# Fitting a helical minibinder to a lysine-rich face of a uL30-like protein

How do you bind a surface where a few greasy side chains sit among long, flexible positive ones? A binder has to cover the hydrophobic patch without stranding the neighbouring charges, and each lysine offers two handles, a charged tip and a hydrocarbon stem.

The target is the large ribosomal subunit protein uL30-like ferredoxin-like fold domain-containing protein from Mesangiospermae, and the binder is a 94-residue minibinder. All structures and verdicts here come from computation, with no affinity ever measured.

Target sequence: MTESPLSLDRINAIDPKTRKILQLLRLRQIFNGVFLKVNMATINMLRRVEPYVTYGYPNLKSVKELIYKRGFGKLNKQRIALTDNSVVEQGLGKFGIICVEDLIHEIMTVGPHFKEANNFLWPFKLSAPLGGLKKKRNHYVEGGDAGNREDYINELLRRMN

Starting binder: DEEKLKKLMRDVEVLYEKLVKIVDKKYKDKLKKLYNALKEKIDIEIPEEFLNFLTEIFEDNENDEKIQELIIAMIFTLFEILDVLEEEEEEDNQ

Co-folded model of the target and the binder:
Amino acid sequence: MTESPLSLDRINAIDPKTRKILQLLRLRQIFNGVFLKVNMATINMLRRVEPYVTYGYPNLKSVKELIYKRGFGKLNKQRIALTDNSVVEQGLGKFGIICVEDLIHEIMTVGPHFKEANNFLWPFKLSAPLGGLKKKRNHYVEGGDAGNREDYINELLRRMN
Amino acid sequence: DEEKLKKLMRDVEVLYEKLVKIVDKKYKDKLKKLYNALKEKIDIEIPEEFLNFLTEIFEDNENDEKIQELIIAMIFTLFEILDVLEEEEEEDNQ
């Protein structure tokens, strides 16, 4: 299962313990987004940062649109746009991931090289959501924007991509 | 309480011993130095330099699942130790 945490607030205004967890998640700036593999460690990290992020289950359309529109890869510690498949092959070819569609598939299916594929992807830099946010720190089920919003994350991603 | 703190310290030591065995040689000397400094101060505070170095190793080894899992576990255990120390300080001040 893949989740897509998005940061909702400025990282430097947050207490040091929570800021460290956000750093480990690679959510260093407001409106950054990443993919995560669901396991006990990532769930615990998300719970610790819950007032400052929102997350859910991205569908295939969301993953495709994020990667095609805002996808950047990491080559030699540089942020490189995924403008053609050679960029993907240079970074992930040794794992059999040679094109953007292979990368999308690995993320969606949580394949054997999910960690390498996900780390090759630079954290997404999204725009502020069209229509704005309701209440950043309040949980989604209480009428806010924070925490788990399950499949509704796809609506938010559309407004921010 | 003291029993919980002793257990958490043992957990940190186990994680440290596993981590130091698997990291690249270039990290071992500094990791050992910072861990010894941590042990001297753990009943008072967690040295920020130790946390920062663990984070450096975590980020340098982004594709090594074992290293990253050990570091995450260690950082969470250290935060739990901090929570215990903060609770004890409040009780002593009452």
């Amino acid at each position: 299962m893949t989740e897509s945490p998005l940061s909702l607030d400025r990282i430097n205004a947050i207490d040091p313990k929570t800021r460290k967890i956000l750093q480990l998640l690679r959510l260093r700036q407001i409106f950054n987004g990443v993919f995560l593999k669901v396991n006990m460690a990532t769930i615990n990290m998300l719970r610790r940062v819950e007032p400052y992020v929102t997350y859910g289950y991205p569908n295939l359309k969301s993953v495709k649109e994020l990667i095609y529109k805002r996808g950047f890869g990491k080559l030699n510690k540089q942020r490189i746009a995924l403008t053609d498949n050679s960029v993907v092959e240079q970074g992930l070819g040794k794992f059999g991931i040679i094109c953007v569609e292979d990368l999308i598939h690995e993320i969606m299916t949580v394949g054997p090289h999910f960690k390498e594929a996900n780390n090759f992807l630079w954290p997404f830099k999204l725009s502020a959501p069209l229509g704005g946010l309701k209440k950043k720190r309040n949980h989604y089920v209480e009428g806010g924007d924070a925490g788990n919003r399950e499949d509704y994350i796809n609506e938010l991603l559309r407004r921010m991509n | 309480d003291e029993e919980k703190l002793k257990k958490l310290m043992r957990d940190v030591e186990v994680l440290y011993e596993k981590l130091v065995k698997i990291v690249d040689k270039k990290y071992k000397d500094k990791l050992k130095k910072l861990y010894n400094a941590l042990k001297e101060k753990i009943d008072i505070e967690i040295p920020e330099e130790f946390l920062n170095f663990l984070t450096e190793i975590f980020e340098d080894n982004e594709n090594d699942e074992k290293i990253q899992e050990l570091i995450i576990a260690m950082i969470f255990t250290l935060f739990e130790i901090l929570d215990v120390l903060e609770e004890e300080e409040e009780e002593d001040n009452q």

The target presents Ile21, Leu24 and Met45 amid Lys17, Lys20, Arg28 and Arg48, with Lys74 and Lys115 also in the site. The binder meets them with helices 3 and 4 and the connecting loop. Every mutation is in the binder, and "the parent" means the best design so far.

## 1. Asn52Tyr, Phe79Tyr, Leu82Ala

Asn52 in helix 3 hydrogen-bonds to target Lys20. In helix 4, Phe79 nestles among target Lys17, Lys20, Ile21 and Arg48, while Leu82 leans on Lys17.

Predicted affinity is far lower, and no reliable complex emerges. Burying a hydroxyl at position 79 could be costly, but the three effects cannot be separated.

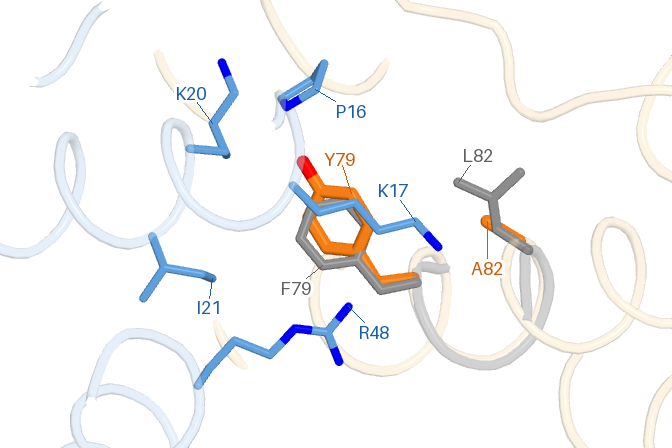
Phe79Tyr and Leu82Ala overlaid on the parent's pose near target Lys17, Lys20, Ile21 and Arg48, with old side chains gray, new ones orange and target residues blue. Dashes in these pictures mark polar contacts in a single prediction; the text follows the consensus of the predictions, so the two can differ.

## 2. Phe58Tyr, Gln68Asp, Leu82Phe

Phe58 in helix 3 rests on target Leu24. In helix 4, Gln68 hydrogen-bonds to target Lys115, and Leu82 touches target Lys17.

This mutant is a poorer predicted binder. Both new rings keep the old partners, and Asp68 forms a salt bridge with Lys115. Despite some gains elsewhere, binder Glu59 loses its hydrogen bond to target Gln23, and binder Glu62 lets go of target Lys74 and Asn119, which may explain the decline.

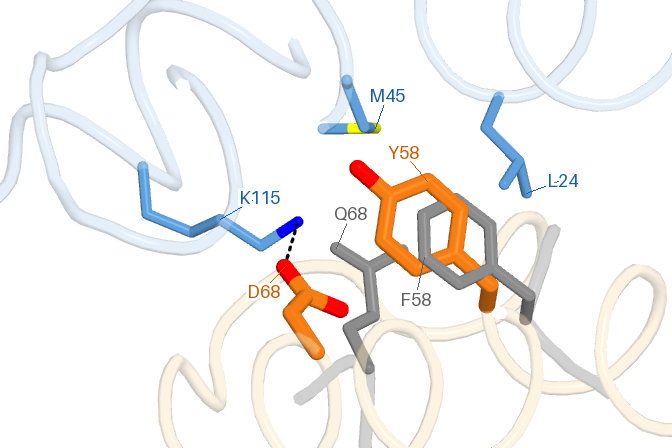
Phe58Tyr and Gln68Asp with target Leu24, Met45 and Lys115.

## 3. Phe76Met

Phe76, in helix 4, lies against target Ile21, Asn44 and Met45.

The mutant is predicted to bind more tightly and becomes the parent. Met76 keeps those partners and adds target Arg48. Binder Glu65 also pairs with target Lys37, and binder Ile72 reaches target Ala41. A flexible thioether probably fits this patch better than a rigid ring while remaining hydrophobic.

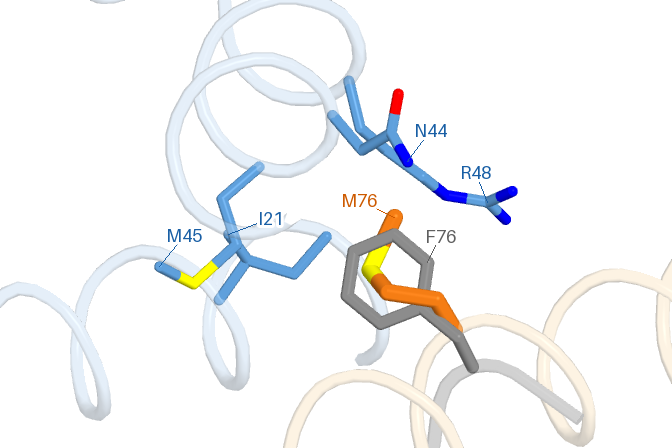
Phe76Met with target Ile21, Asn44, Met45 and Arg48.

## 4. Asn63Met, Glu65Ile, Ile75Val

Loop residue Asn63 touches target Glu116 and hydrogen-bonds to target Asn119. In helix 4, Glu65 pairs with target Lys37, and Ile75 contacts target Leu24.

By the model, binding is much less likely, with no dependable placement. Removing two polar links while trimming a hydrophobic contact may be too much at once.

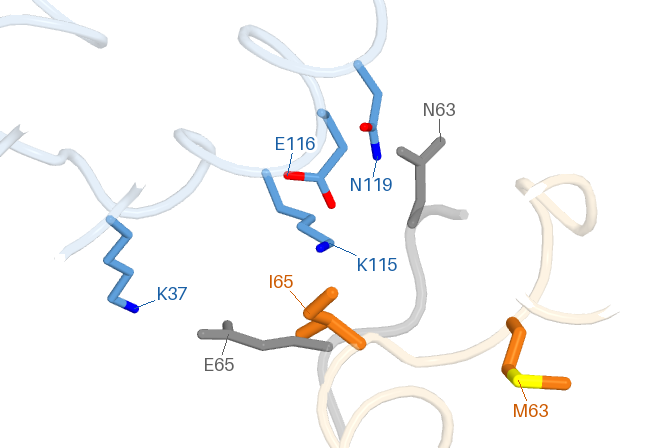
Asn63Met and Glu65Ile on the parent's pose, with target Lys37, Lys115, Glu116 and Asn119.

## 5. Asn52Arg, Asn63Asp, Glu86Leu

In this parent, Asn52 only grazes target Lys20. Asn63 meets target Glu116 and Asn119, and Glu86 in helix 4 forms a salt bridge with target Lys17.

The result is far inferior by the score, and its docking is uncertain. Electrostatics is a plausible cause: arginine arrives near a lysine, aspartate arrives near a glutamate, and leucine cannot form an ion pair.

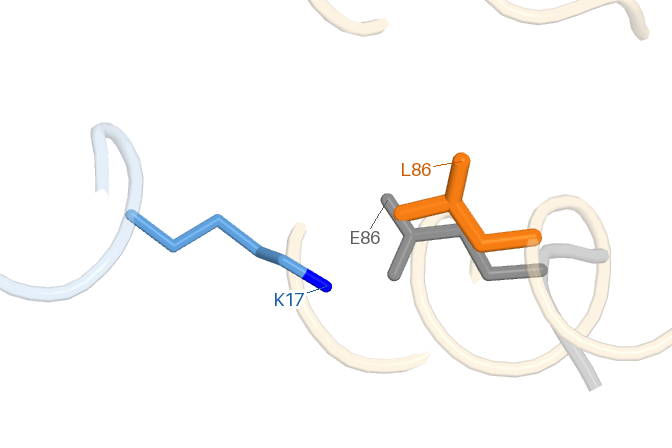
Glu86Leu on the parent's pose, beside target Lys17.

## 6. Thr55Ile, Gln68His, Phe79Tyr

Thr55 in helix 3 lies against target Lys20 and hydrogen-bonds to it. Gln68 bonds to target Lys115, and Phe79 sits between target Ile21 and the surrounding basic side chains.

Predicted binding is much weaker, with no trustworthy geometry. Both mutants carrying Tyr79 have fared badly, which casts suspicion on the hydroxyl without isolating it.

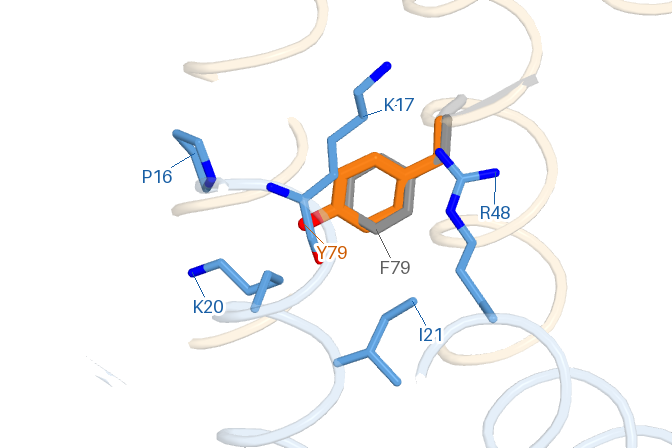
Phe79Tyr on the parent's pose, among target Lys17, Lys20, Ile21 and Arg48.

## 7. Met76Gln

Met76 contacts target Ile21, Asn44, Met45 and Arg48.

Predicted affinity drops sharply, and the model cannot settle on a complex. Glutamine has roughly methionine's length and flexibility, so polarity is the likely problem. An amide would give up water for little return against Ile21 and Met45.

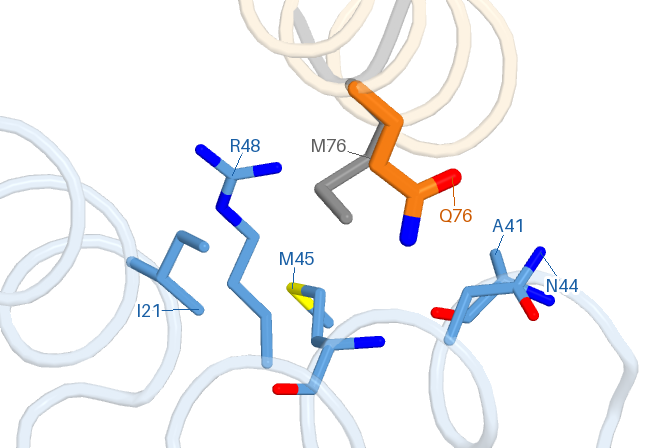
Met76Gln on the parent's pose, with target Ile21, Asn44, Met45 and Arg48.

## 8. Thr55Ile

Thr55 touches target Lys20 and supplies it with a hydrogen bond.

The mutant is a far poorer predicted binder. Ile55 still touches Lys20, but the hydrogen bond is gone and it finds no new partner. In this background, the lost polar contact apparently goes uncompensated.

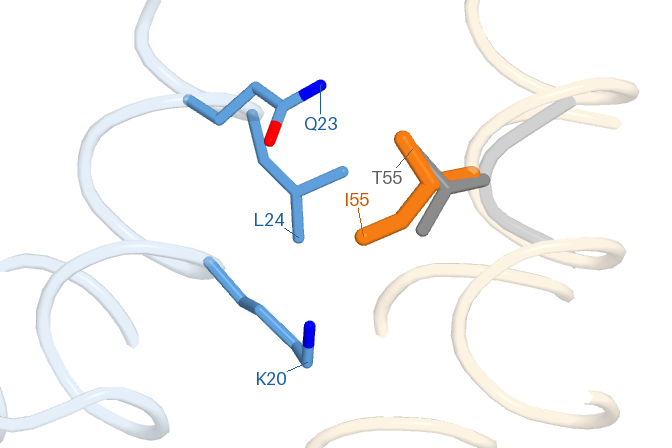
Thr55Ile with target Lys20, Gln23 and Leu24.

## 9. Phe58Ala, Glu59Tyr, Gln68Glu

Phe58 covers target Leu24, and its neighbour Glu59 hydrogen-bonds to target Gln23 and pairs with target Arg28. Gln68 bonds to target Lys115.

This combination is predicted to bind far more weakly and has no credible bound arrangement. Helix 3 probably suffers from losing a hydrophobic anchor and a salt bridge together.

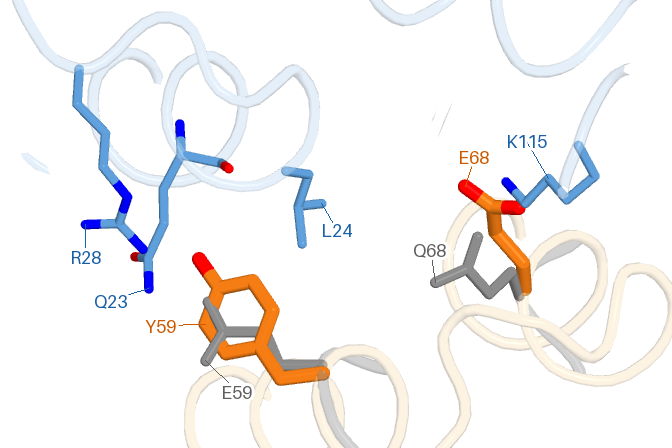
Glu59Tyr and Gln68Glu on the parent's pose, with target Gln23, Leu24, Arg28 and Lys115.

## 10. Glu62Pro, Glu69Phe, Glu86Pro

Glu62 in the loop pairs with target Lys74 and makes a backbone hydrogen bond with target Asn119. In helix 4, Glu69 brushes target Asn39, and Glu86 pairs with target Lys17.

By the score it is greatly inferior, leaving no interface worth interpreting. Three acids disappear opposite a basic surface, and proline, which lacks a backbone NH, may also distort the loop or helix.

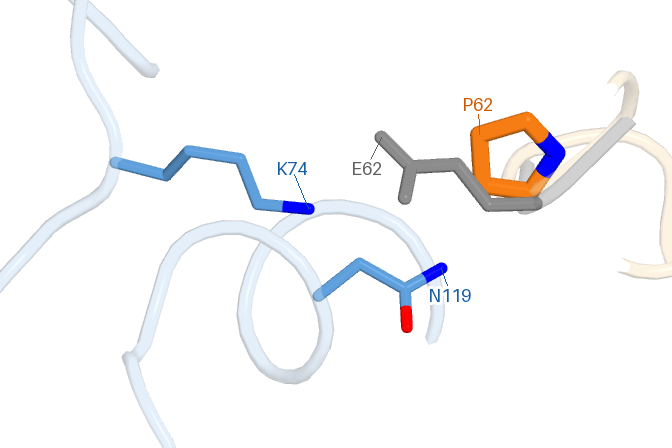
Glu62Pro on the parent's pose, near target Lys74 and Asn119.

## 11. Phe58Gln

The Phe58 ring sits against target Leu24.

The model rates this mutant much less likely to bind and cannot place it securely. As a lone mutation, it shows how much position 58 matters. Glutamine presumably cannot replace a broad nonpolar face, which may also support the binder's own fold.

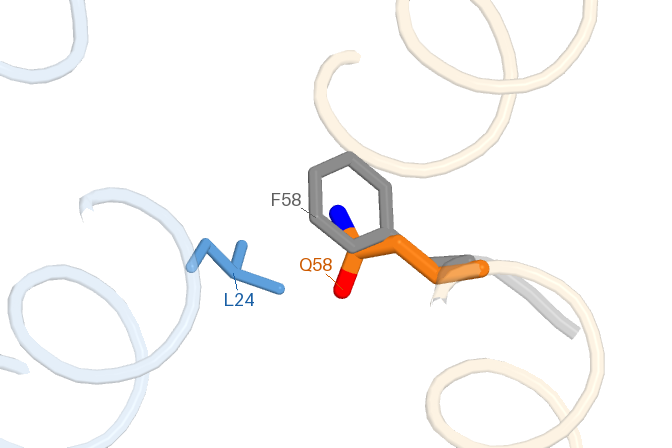
Phe58Gln on the parent's pose, beside target Leu24.

## 12. Phe58Leu, Asp83Asn, Glu86Gly

Phe58 contacts target Leu24. In helix 4, Asp83 forms salt bridges with target Lys17 and Arg48, and Glu86 shares Lys17.

Predicted affinity is much lower, with the binding mode unresolved. Neutralizing both acids is a likely contributor, so this says little about whether leucine alone could serve at position 58.

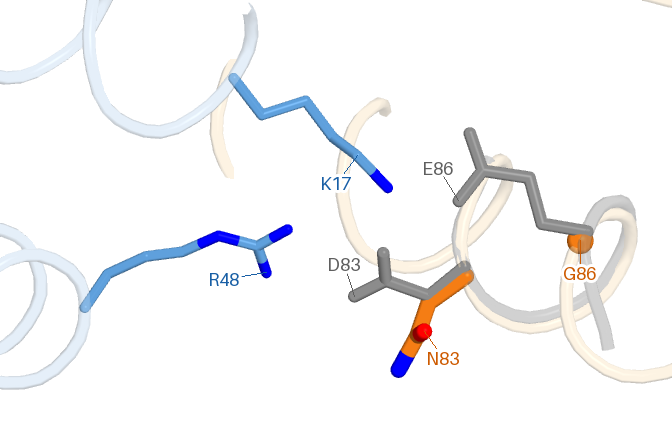
Asp83Asn and Glu86Gly on the parent's pose, with target Lys17 and Arg48.

## 13. Thr55Ile, Glu65Ile, Ile72Thr

Thr55 hydrogen-bonds to target Lys20, Glu65 pairs with target Lys37, and Ile72 in helix 4 touches target Ala41 and Met45.

This mutant is a better predicted binder and becomes the parent. Ile55 now spans target Lys20, Gln23 and Leu24, Ile65 lies against target Lys115, Glu116 and Asn119, and Thr72 keeps Met45. Target Lys20 gains a salt bridge from binder Glu48 and a nonpolar contact from binder Leu51. The binder's loop sheds some packing, and Glu62 trades its salt bridge with target Lys74 for a backbone hydrogen bond.

Thr55Ile is very harmful alone, and Glu65Ile appears in unsuccessful mutant 4, so context matters. Perhaps the interface shifts enough for Glu48 to satisfy the lysine's tip while Ile55 covers more surface. No single mutation can take the credit.

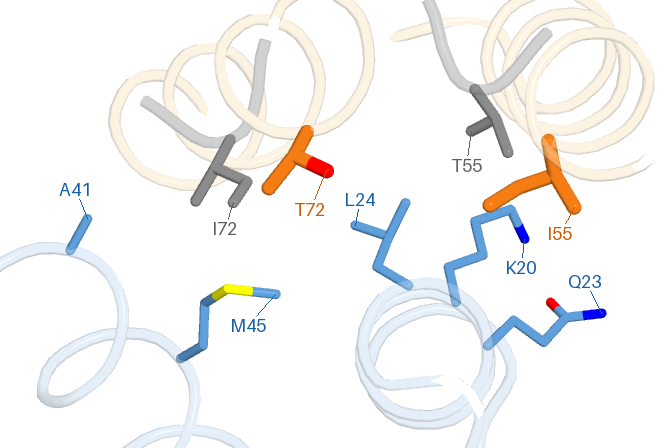
Thr55Ile and Ile72Thr with target Lys20, Gln23, Leu24, Ala41 and Met45.

## 14. Met76Ile

In the new parent, Met76 touches target Ile21 and Met45.

The mutant is predicted to bind more weakly. Ile76 retains Met45 but exchanges Ile21 for target Ala41. Hydrophobicity alone seems insufficient, since the shorter, β-branched chain probably lacks methionine's reach.

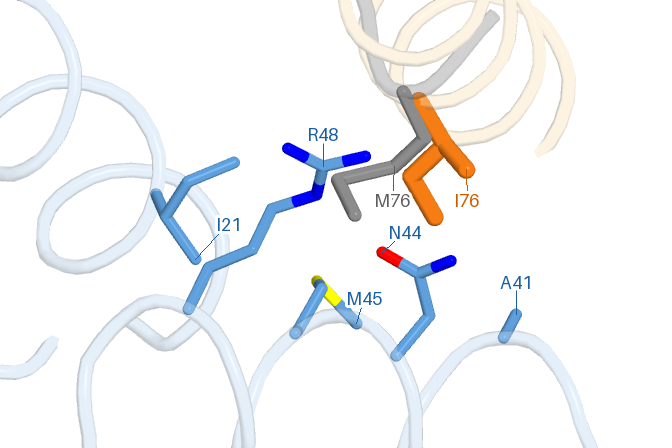
Met76Ile with target Ile21, Ala41, Asn44, Met45 and Arg48.

## 15. Gln68Asp

Gln68 now makes only glancing contact with target Asn119.

Predicted affinity is far lower, and no convincing complex forms. So faint a contact does not explain the loss. Aspartate's low helix propensity might, and would fit mutant 2 as well.

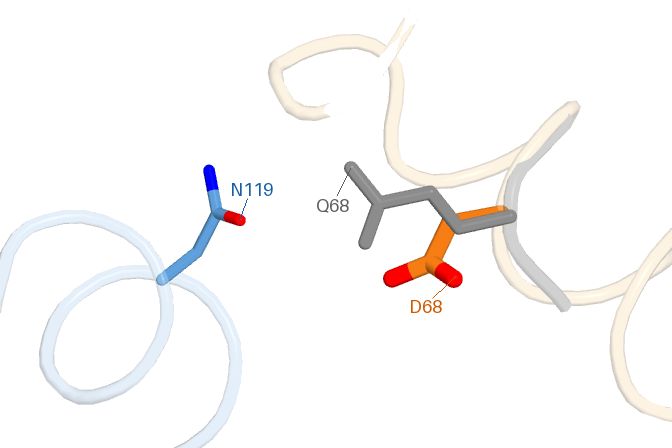
Gln68Asp on the parent's pose, near target Asn119.

## 16. Leu51Ala, Gln68Asp, Ile75Val

Leu51 in helix 3 leans on target Lys20, Gln68 skims target Asn119, and Ile75 touches target Leu24.

This is a much poorer predicted binder, with no well-defined position on the target. Gln68Asp causes a large drop by itself, so the cost of the two truncations is unknown.

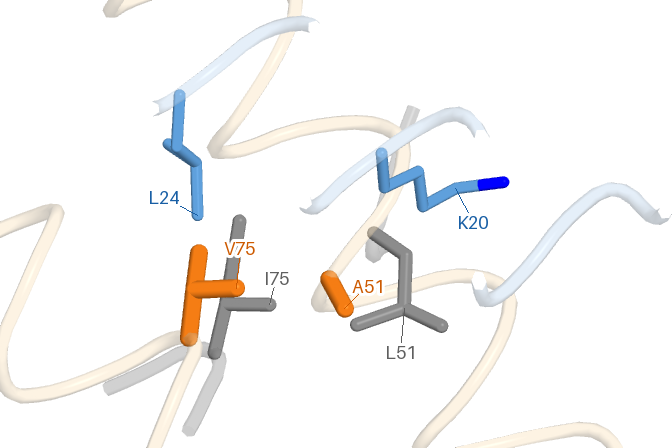
Ile75Val and Leu51Ala on the parent's pose, with target Lys20 and Leu24.

## 17. Leu34Ala, Glu48His, Phe58Gln

Leu34 in helix 2 has no consistent target contact. Glu48 in helix 3 pairs with target Lys20, and Phe58 covers target Leu24.

Binding is far less likely by the model, which finds no reliable orientation. Phe58Gln could suffice, judging from mutant 11, and removing the acid beside Lys20 may add to the damage.

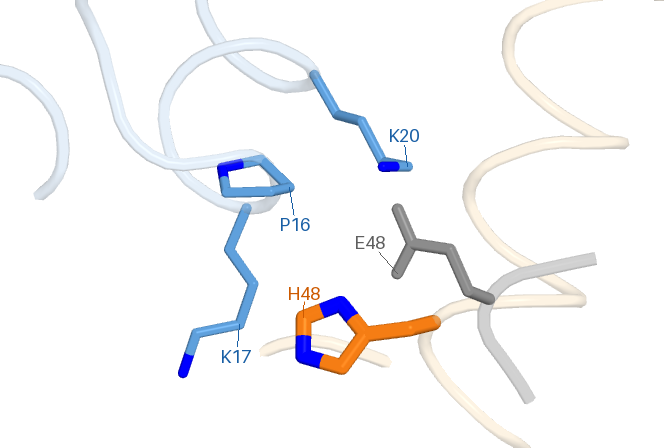
Glu48His on the parent's pose, with target Pro16, Lys17 and Lys20.

## What this target wants from a binder

The best design is mutant 13, which carries Thr55Ile, Glu65Ile, Ile72Thr and Phe76Met. Its predicted affinity is far higher than the starting binder's, and its interface is modelled with confidence.

Final binder: DEEKLKKLMRDVEVLYEKLVKIVDKKYKDKLKKLYNALKEKIDIEIPEEFLNFLIEIFEDNENDIKIQELITAMIMTLFEILDVLEEEEEEDNQ

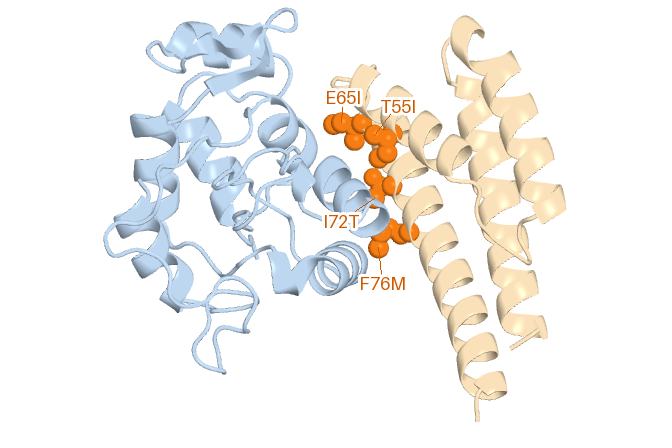
The final complex, with the target pale blue, the binder pale orange and side chains that differ from the start as orange spheres.

The predictions favor a nonpolar centre. Binder Phe58 and Ile75 cover target Leu24, binder Phe79 lies among target Lys17, Lys20 and Ile21, and a long, flexible Met76 links target Ile21 and Met45. Ile55, Ile65 and Thr72 are favored as a set.

Around that centre, they favor acids facing the target's bases: binder Glu48, Glu59, Glu69 and Asp83 pair with target Lys20, Arg28, Lys115 and Arg48, respectively. Binder Asn52 hydrogen-bonds to Lys20, and Glu62 ties the loop to target Lys74 and Asn119 through backbone hydrogen bonds. None of these polar positions is mutated alone, so their individual value is less certain.

The clearest things to avoid, by the model, are glutamine at 58 or 76, aspartate at 68, and Ile55 without its companion mutations. Isoleucine or phenylalanine at 76 carries a smaller predicted penalty.